# Designing a nanobody against a NimA-like flavoprotein

How can a binder cover greasy side chains while satisfying the charged groups beside them? This site on the NimA-like FMN-containing flavoprotein of Corynebacterium renale poses that problem, with strands that display isoleucine, leucine and valine among arginine, histidine and acidic residues.

Target sequence: MSEVHAILGNMTTSPITELTRAESLDKLRTLNIGRLVVHRSEDIDIFPINYAVDEESDIYIHTTAGDKLFSLTLNPDVLFEVDDFSTTNAWSVIVRGQAAVVEKQADIAHAESLEMRTWIPTPKDTFVRIQPAEVSGRAFTLQK

Starting nanobody: EVQLVESGGGLVQAGGSLRLSCVASGIISPFNVLAWYRQPPGNERDWVATILGDMTLYADSVKGRFTVSRDNAKNTLYLQMNSLEPEDTATYYCWDHDNKIWGQGTLVTVSS

Computed backbone of the complex, before any changes:
Amino acid sequence: MSEVHAILGNMTTSPITELTRAESLDKLRTLNIGRLVVHRSEDIDIFPINYAVDEESDIYIHTTAGDKLFSLTLNPDVLFEVDDFSTTNAWSVIVRGQAAVVEKQADIAHAESLEMRTWIPTPKDTFVRIQPAEVSGRAFTLQK
Amino acid sequence: EVQLVESGGGLVQAGGSLRLSCVASGIISPFNVLAWYRQPPGNERDWVATILGDMTLYADSVKGRFTVSRDNAKNTLYLQMNSLEPEDTATYYCWDHDNKIWGQGTLVTVSS
């Protein structure tokens, strides 16, 4: 059995602890890269993206001005997933939410203040805000 | 390498139901993005539904009629299709986005 299958098998047999919404959102604040799942009328796309979580628990991501995949004219329902694995412990948080392009200047400035570590701002950058509707978090112990 | 095999297709009258299965030859991570697509005759393949962990998304054309689910113990992805319409006629494929693996497809024909 491959190393990946052995690890996944351990995850499926280990005790799983469900995280509260607050605990799940706190896990998101500890990392800055996740996976965004979007869909257009006949297709889905999955992107690794840099993100930040603000004090109101909204999720902000940066995209370039020409990136049409973050346009709300397609489908604002998104899935967002972040996980972290160590040799003994793991957690995963999945968010279903509504994504919207950030348009107001004050909100753009807010988003820029959150992204300092992961991105150097330019004047033409576009931000997308994800408002979480459903949040599911799980933590578990990995055993050899 | 993991392989995906769909089954459960067939001929059904409009208004009927079918349950499709997609059996994986090995363990698939709950973090993999799994999806159902369909290809109507003479047309391009269209997205139907996605499952990631315990979260699901559906194309507007199937919302409320189709349900995607998975059984990790059986390494199986399901698509429950209710209130079928002739427009649902297609070959249905399961897709593992993370491993880039398609199944071979199962044909669903909905008669009026």

All structures and binding outcomes here come from a prediction model, not from measurement. Numbering runs sequentially along each chain rather than by an antibody scheme. Every substitution is in the nanobody, and each trial is built on and compared with the best design so far.

1. What does Ile27Ser in CDR1 do? It brings a predicted gain and is carried forward. Isoleucine has no steady partner, and serine only grazes target Gly9. Removing an unused hydrophobic group may suit the loop, but the contacts do not explain the gain.

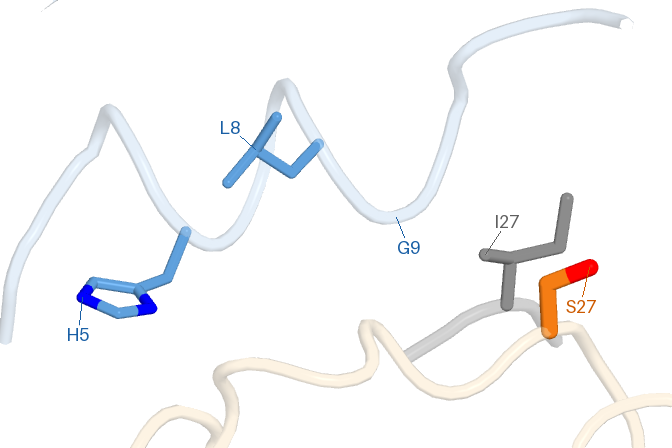
Ile27Ser, with the old side chain gray, the new one orange, and target His5, Leu8 and Gly9 blue. These views use one predicted model apiece and draw its polar contacts as dashes; the text follows the consensus of the predictions, so the two can differ.

2. How does Leu57Phe in CDR2 fare? It is strongly disfavored by the calculation. Leucine rests against target His39, Asp77 and Leu79, whereas the variant cannot be placed reliably. The rigid ring may be too bulky for that space.

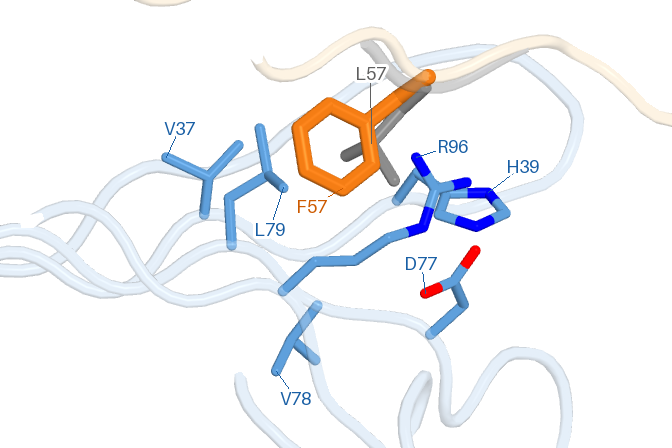
Leu57Phe overlaid on the earlier pose, with target His39, Asp77 and Leu79.

3. What about Leu57Ser? It is level by the score, and leucine stays. Serine keeps the contact with target His39, gives up target Leu79 and hydrogen-bonds to target Asp77. That bond plausibly offsets the lost hydrophobic packing.

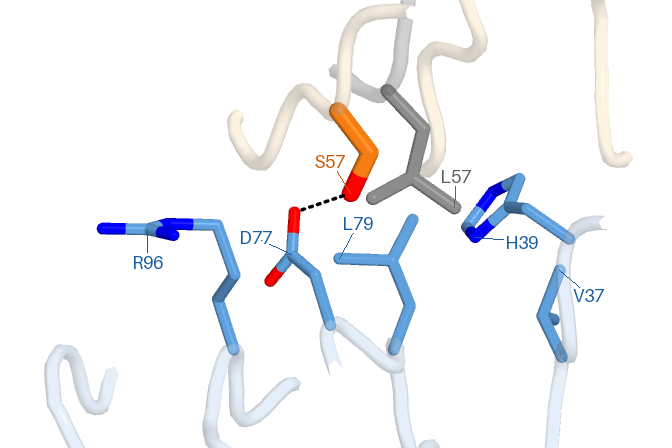
Leu57Ser beside target His39, Asp77 and Leu79.

4. What follows from Leu57Asn? The design is far less likely to bind, by the model. Leucine's packing gives way to an uncertain pose. Since serine is tolerated, the length and geometry of a polar group may matter more than polarity itself.

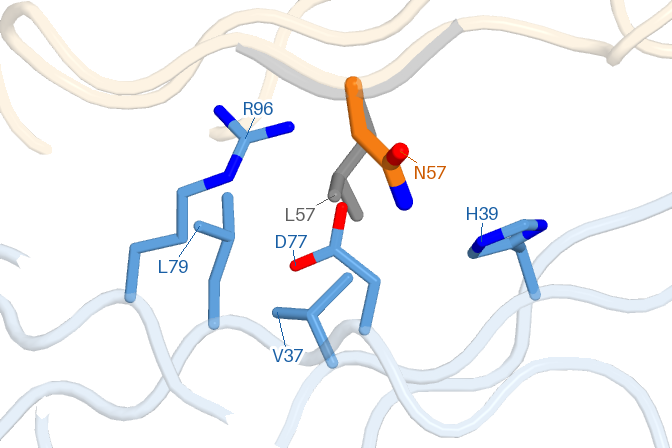
Leu57Asn overlaid on the earlier pose, near target His39, Asp77 and Arg96.

5. How does Leu57Gln/Asp98Met compare? It greatly underperforms in silico. The pair removes both leucine's packing and the salt bridge from CDR3 Asp98 to target Arg35, and no dependable complex emerges. Neither substitution can be blamed alone.

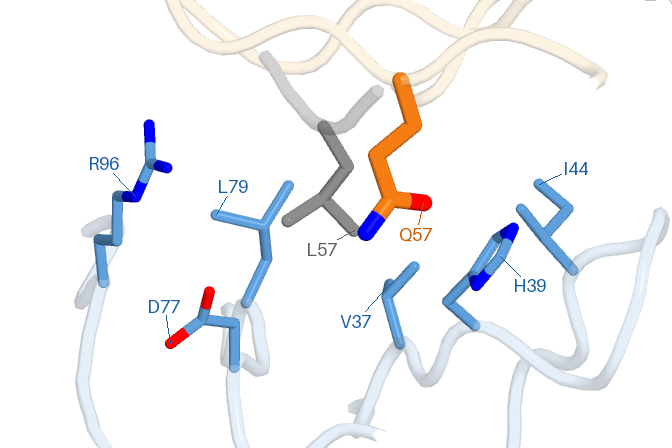
Leu57Gln with target His39, Asp77 and Leu79.

6. What happens with Phe31Tyr in CDR1? The prediction is essentially unchanged, so phenylalanine stays. Its ring lies against target His5, Leu8, Ser92 and Phe140, while tyrosine meets target Ser92 and Ile94. Both make a backbone hydrogen bond to target Arg35, which may matter more than the ring's exact partners.

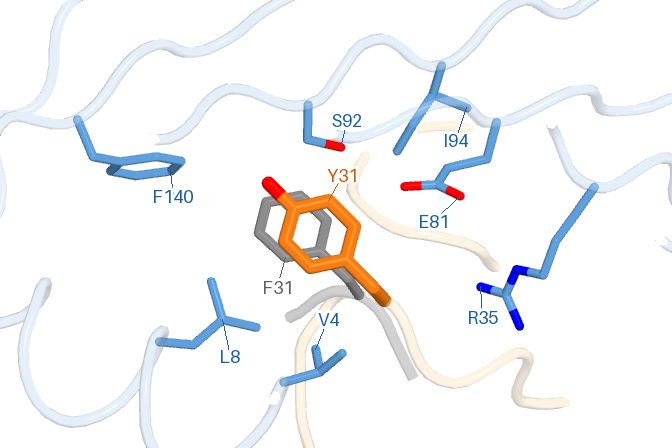
Phe31Tyr among target Arg35, Ser92, Ile94 and Phe140.

7. What is the effect of His97Val in CDR3? It gives a large predicted gain and is kept. Histidine contacts target Ile46, but valine reaches target Ile44 as well, and its compact, nonpolar shape probably suits these isoleucines. Elsewhere, nanobody Tyr37 hydrogen-bonds to the backbone of target Glu42, and the backbone of nanobody Trp47 bonds to the same residue, while nanobody Phe31 leaves target Leu8.

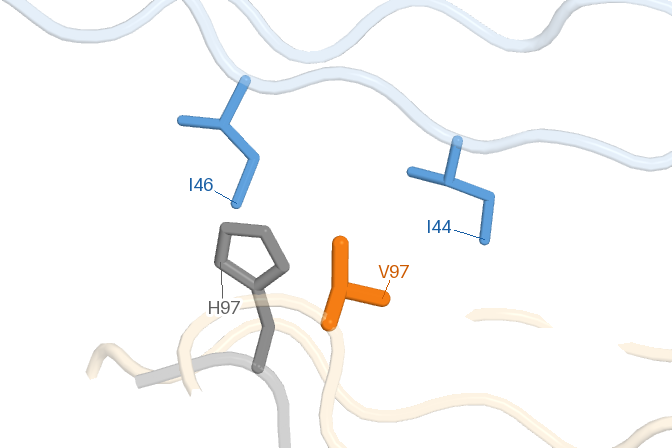
His97Val beside target Ile44 and Ile46.

8. Where does Met55Phe in CDR2 lead? It is far inferior by the score. Methionine lies along target Ile94, Glu134, Val135 and Ser136; phenylalanine adds target Leu79 and Arg96 but loses Val135. Nanobody Tyr37 also swaps its hydrogen bond to target Glu42 for bonds to target Asp43 and Ile44. The ring may shift the whole interface where a flexible chain can adapt.

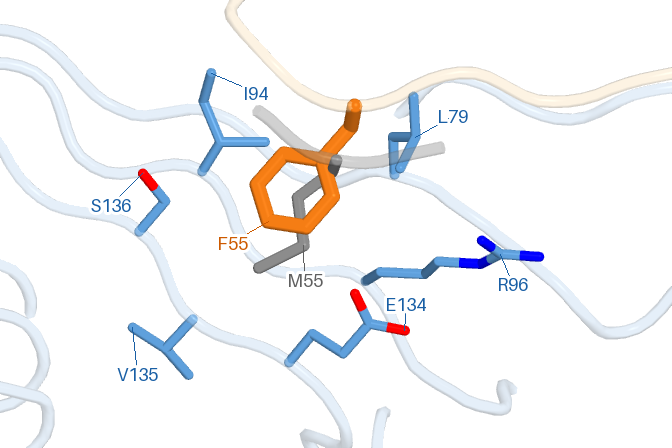
Met55Phe with target Leu79, Ile94, Arg96 and Val135.

9. How does Val33Ile in CDR1 turn out? It produces a large predicted loss. Valine touches target Val37 and Ile46, isoleucine only the latter, and the hydrogen bonds from nanobody Tyr37 and Trp47 to target Glu42 disappear. The fit seems too snug for an extra carbon.

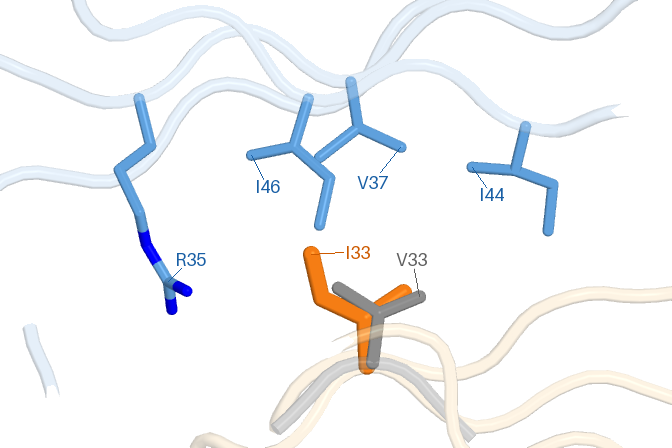
Val33Ile next to target Val37 and Ile46.

10. What does Pro30Ile in CDR1 change? The calculation shows no clear preference, and proline remains. Proline has no persistent contact in this comparison and isoleucine merely brushes target Phe140, suggesting a peripheral position.

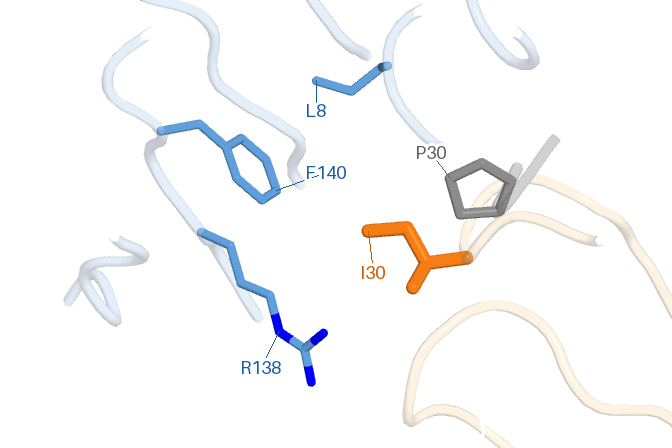
Pro30Ile near target Leu8, Arg138 and Phe140.

11. How does Phe31Val/Val33Gln perform? It is strongly disfavored by the calculation. Beforehand, nanobody Phe31 meets target Glu81, Phe85 and Ser92, and nanobody Val33 meets target Val37 and Ile46; afterward, the model finds no convincing placement. A longer, polar glutamine may suit that hydrophobic patch poorly, though this trial does not separate the substitutions.

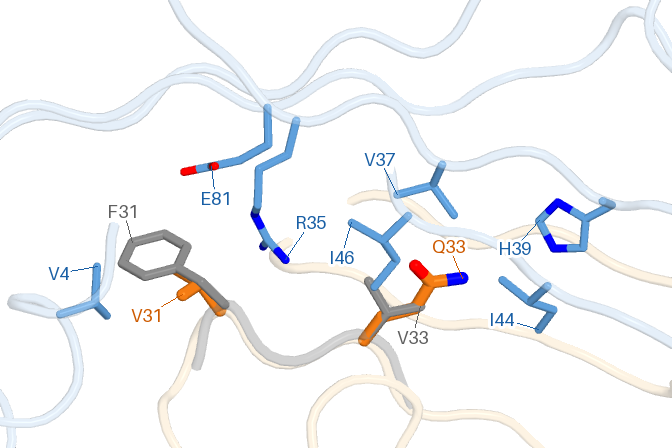
Phe31Val/Val33Gln overlaid on the earlier pose, with target Arg35, Val37, Ile46 and Glu81.

12. What comes of Phe31Val/Thr56Ser? It outperforms the best design so far in silico, and both substitutions are carried forward. Valine keeps the backbone bond to target Arg35 and the contact with target Glu81, shedding target Phe85 and Ser92. Serine, like threonine, only skims target Arg96, which nanobody Met55 now contacts. Credit cannot be divided, but the ring appears dispensable, making glutamine the likelier problem in trial 11.

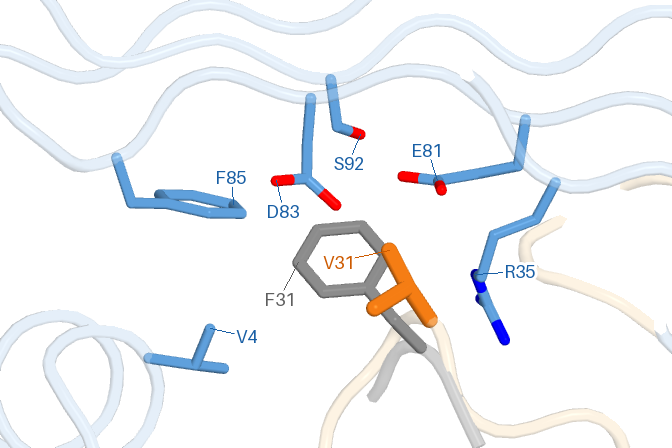
Phe31Val among target Arg35, Glu81, Phe85 and Ser92.

13. What results from Ser29Ile/Gly53Pro? The design is much less likely to bind, by the model. The original serine and glycine make only glancing contact with target Leu8 and Ile94, respectively, yet the variant has no trustworthy pose. Proline might distort CDR2, but the contacts do not settle the cause.

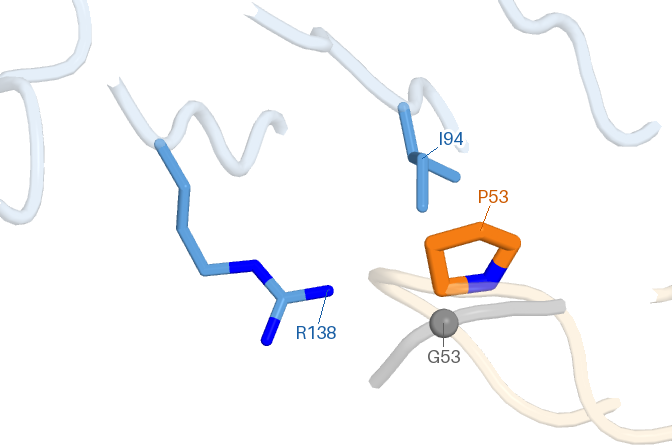
Gly53Pro overlaid on the earlier pose, with target Ile94 and Arg138.

14. How does Asp54Tyr in CDR2 fare? It is far inferior by the score. Aspartate hydrogen-bonds to target Ser136, whereas tyrosine bonds to and leans on target Arg138. Nanobody Val31, Trp47 and Met55 each lose some packing, so accommodating the ring may loosen the wider interface.

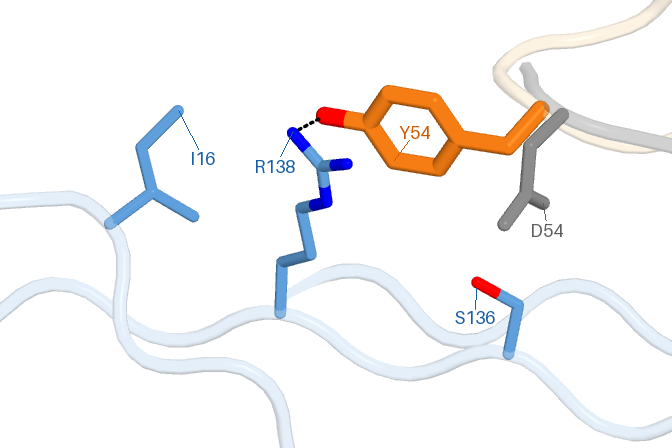
Asp54Tyr beside target Ser136 and Arg138.

15. What does Asp98Phe do? It brings a predicted loss. The salt bridge to target Arg35 vanishes, phenylalanine finds no lasting partner, and nanobody Val31 and Leu52 lose contact with target Glu81. Charge pairing seems more useful here than hydrophobic bulk.

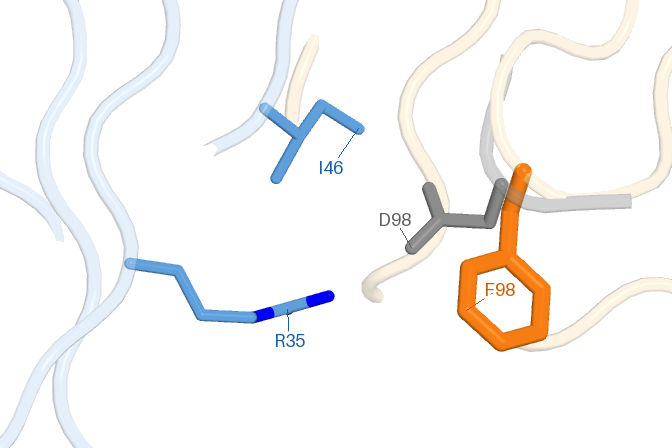
Asp98Phe with target Arg35 and Ile46.

16. How does Val97Phe compare? It underperforms in silico. Phenylalanine keeps valine's contact with target Ile46 but loses target Ile44, and nanobody Val33 parts from target Val37. Like histidine, this ring fails to span the isoleucines, suggesting that shape matters alongside hydrophobicity.

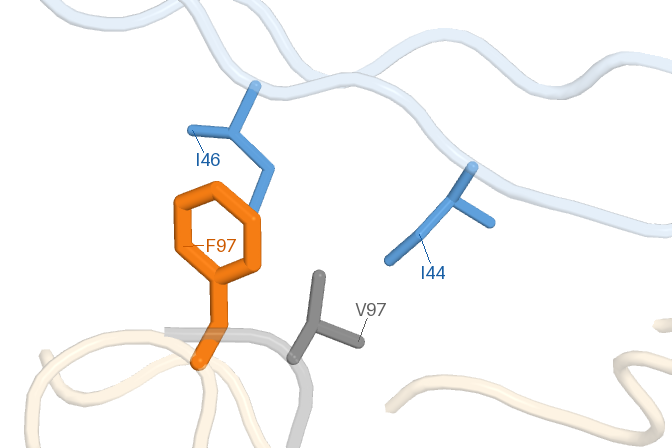
Val97Phe next to target Ile44 and Ile46.

17. What happens with Ser27Thr/Val33Leu? It is heavily disfavored by the calculation. Serine scarcely reaches target His5, while valine sits against target Val37 and Ile46; the variant's placement is unresolved. Given trial 9, crowding by leucine is a reasonable suspicion, although threonine may contribute.

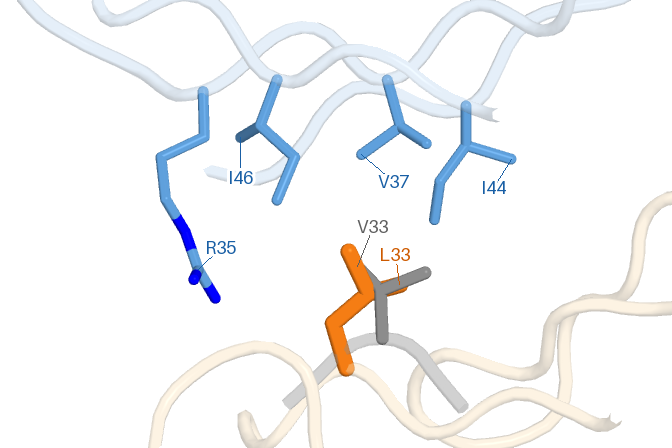
Val33Leu near target Val37, Ile44 and Ile46.

18. What is the effect of Thr50Pro/Leu57Val in CDR2? It is inferior by the score. Proline preserves threonine's packing against target His39 and Ile44 but loses its hydrogen bond to that histidine, while valine retains leucine's partners. Target Glu42 also loses its bond to nanobody Trp47 and ends up near the like-charged nanobody Glu44. These polar changes may explain the loss, but neither substitution is isolated.

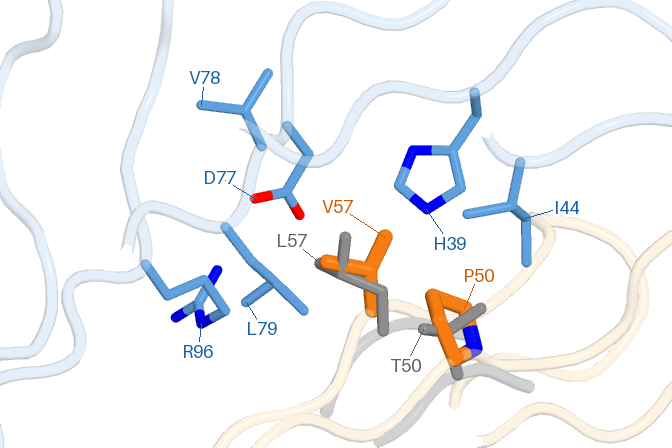
Thr50Pro/Leu57Val with target His39, Ile44, Asp77 and Leu79.

The best design overall carries Ile27Ser/Phe31Val/Thr56Ser/His97Val. It has a confidently modelled interface and far outperforms the starting nanobody in silico.

Its sequence: EVQLVESGGGLVQAGGSLRLSCVASGSISPVNVLAWYRQPPGNERDWVATILGDMSLYADSVKGRFTVSRDNAKNTLYLQMNSLEPEDTATYYCWDVDNKIWGQGTLVTVSS

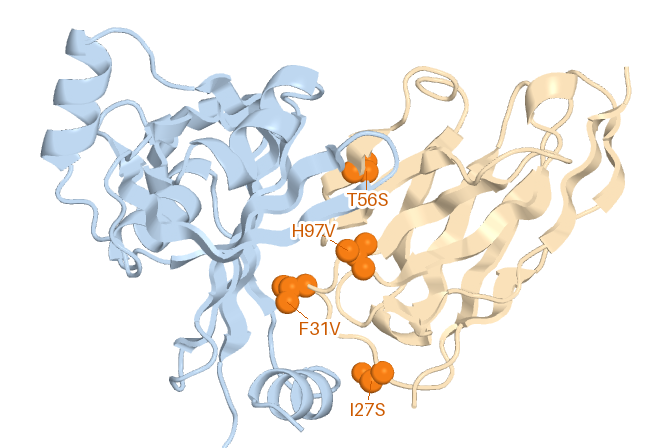
The final complex, with the target pale blue, the nanobody pale orange and the substituted side chains as orange spheres.

The predictions favor compact hydrophobic side chains over target Val37, Ile44 and Ile46, supplied by nanobody Val33 and Val97. In CDR2, aliphatic Leu52 and Leu57 and flexible Met55 cover the patch around target Leu79 and Ile94, although serine is also tolerated at position 57.

Around this packing, the favored design offers matched polar partners: nanobody Asp98 for target Arg35, nanobody Asp54 for target Ser136, and nanobody Thr50 for target His39. Framework Tyr37 and Trp47 hydrogen-bond to target Glu42, while nanobody position 31 engages target Arg35 through its backbone and appears to need no ring.

In the nanobody, the predictions argue against enlarging Val33, giving up either of those aspartates, placing asparagine at position 57, or putting phenylalanine at position 55, 57 or 97. New prolines in CDR2 also warrant caution, though they appear only in paired substitutions.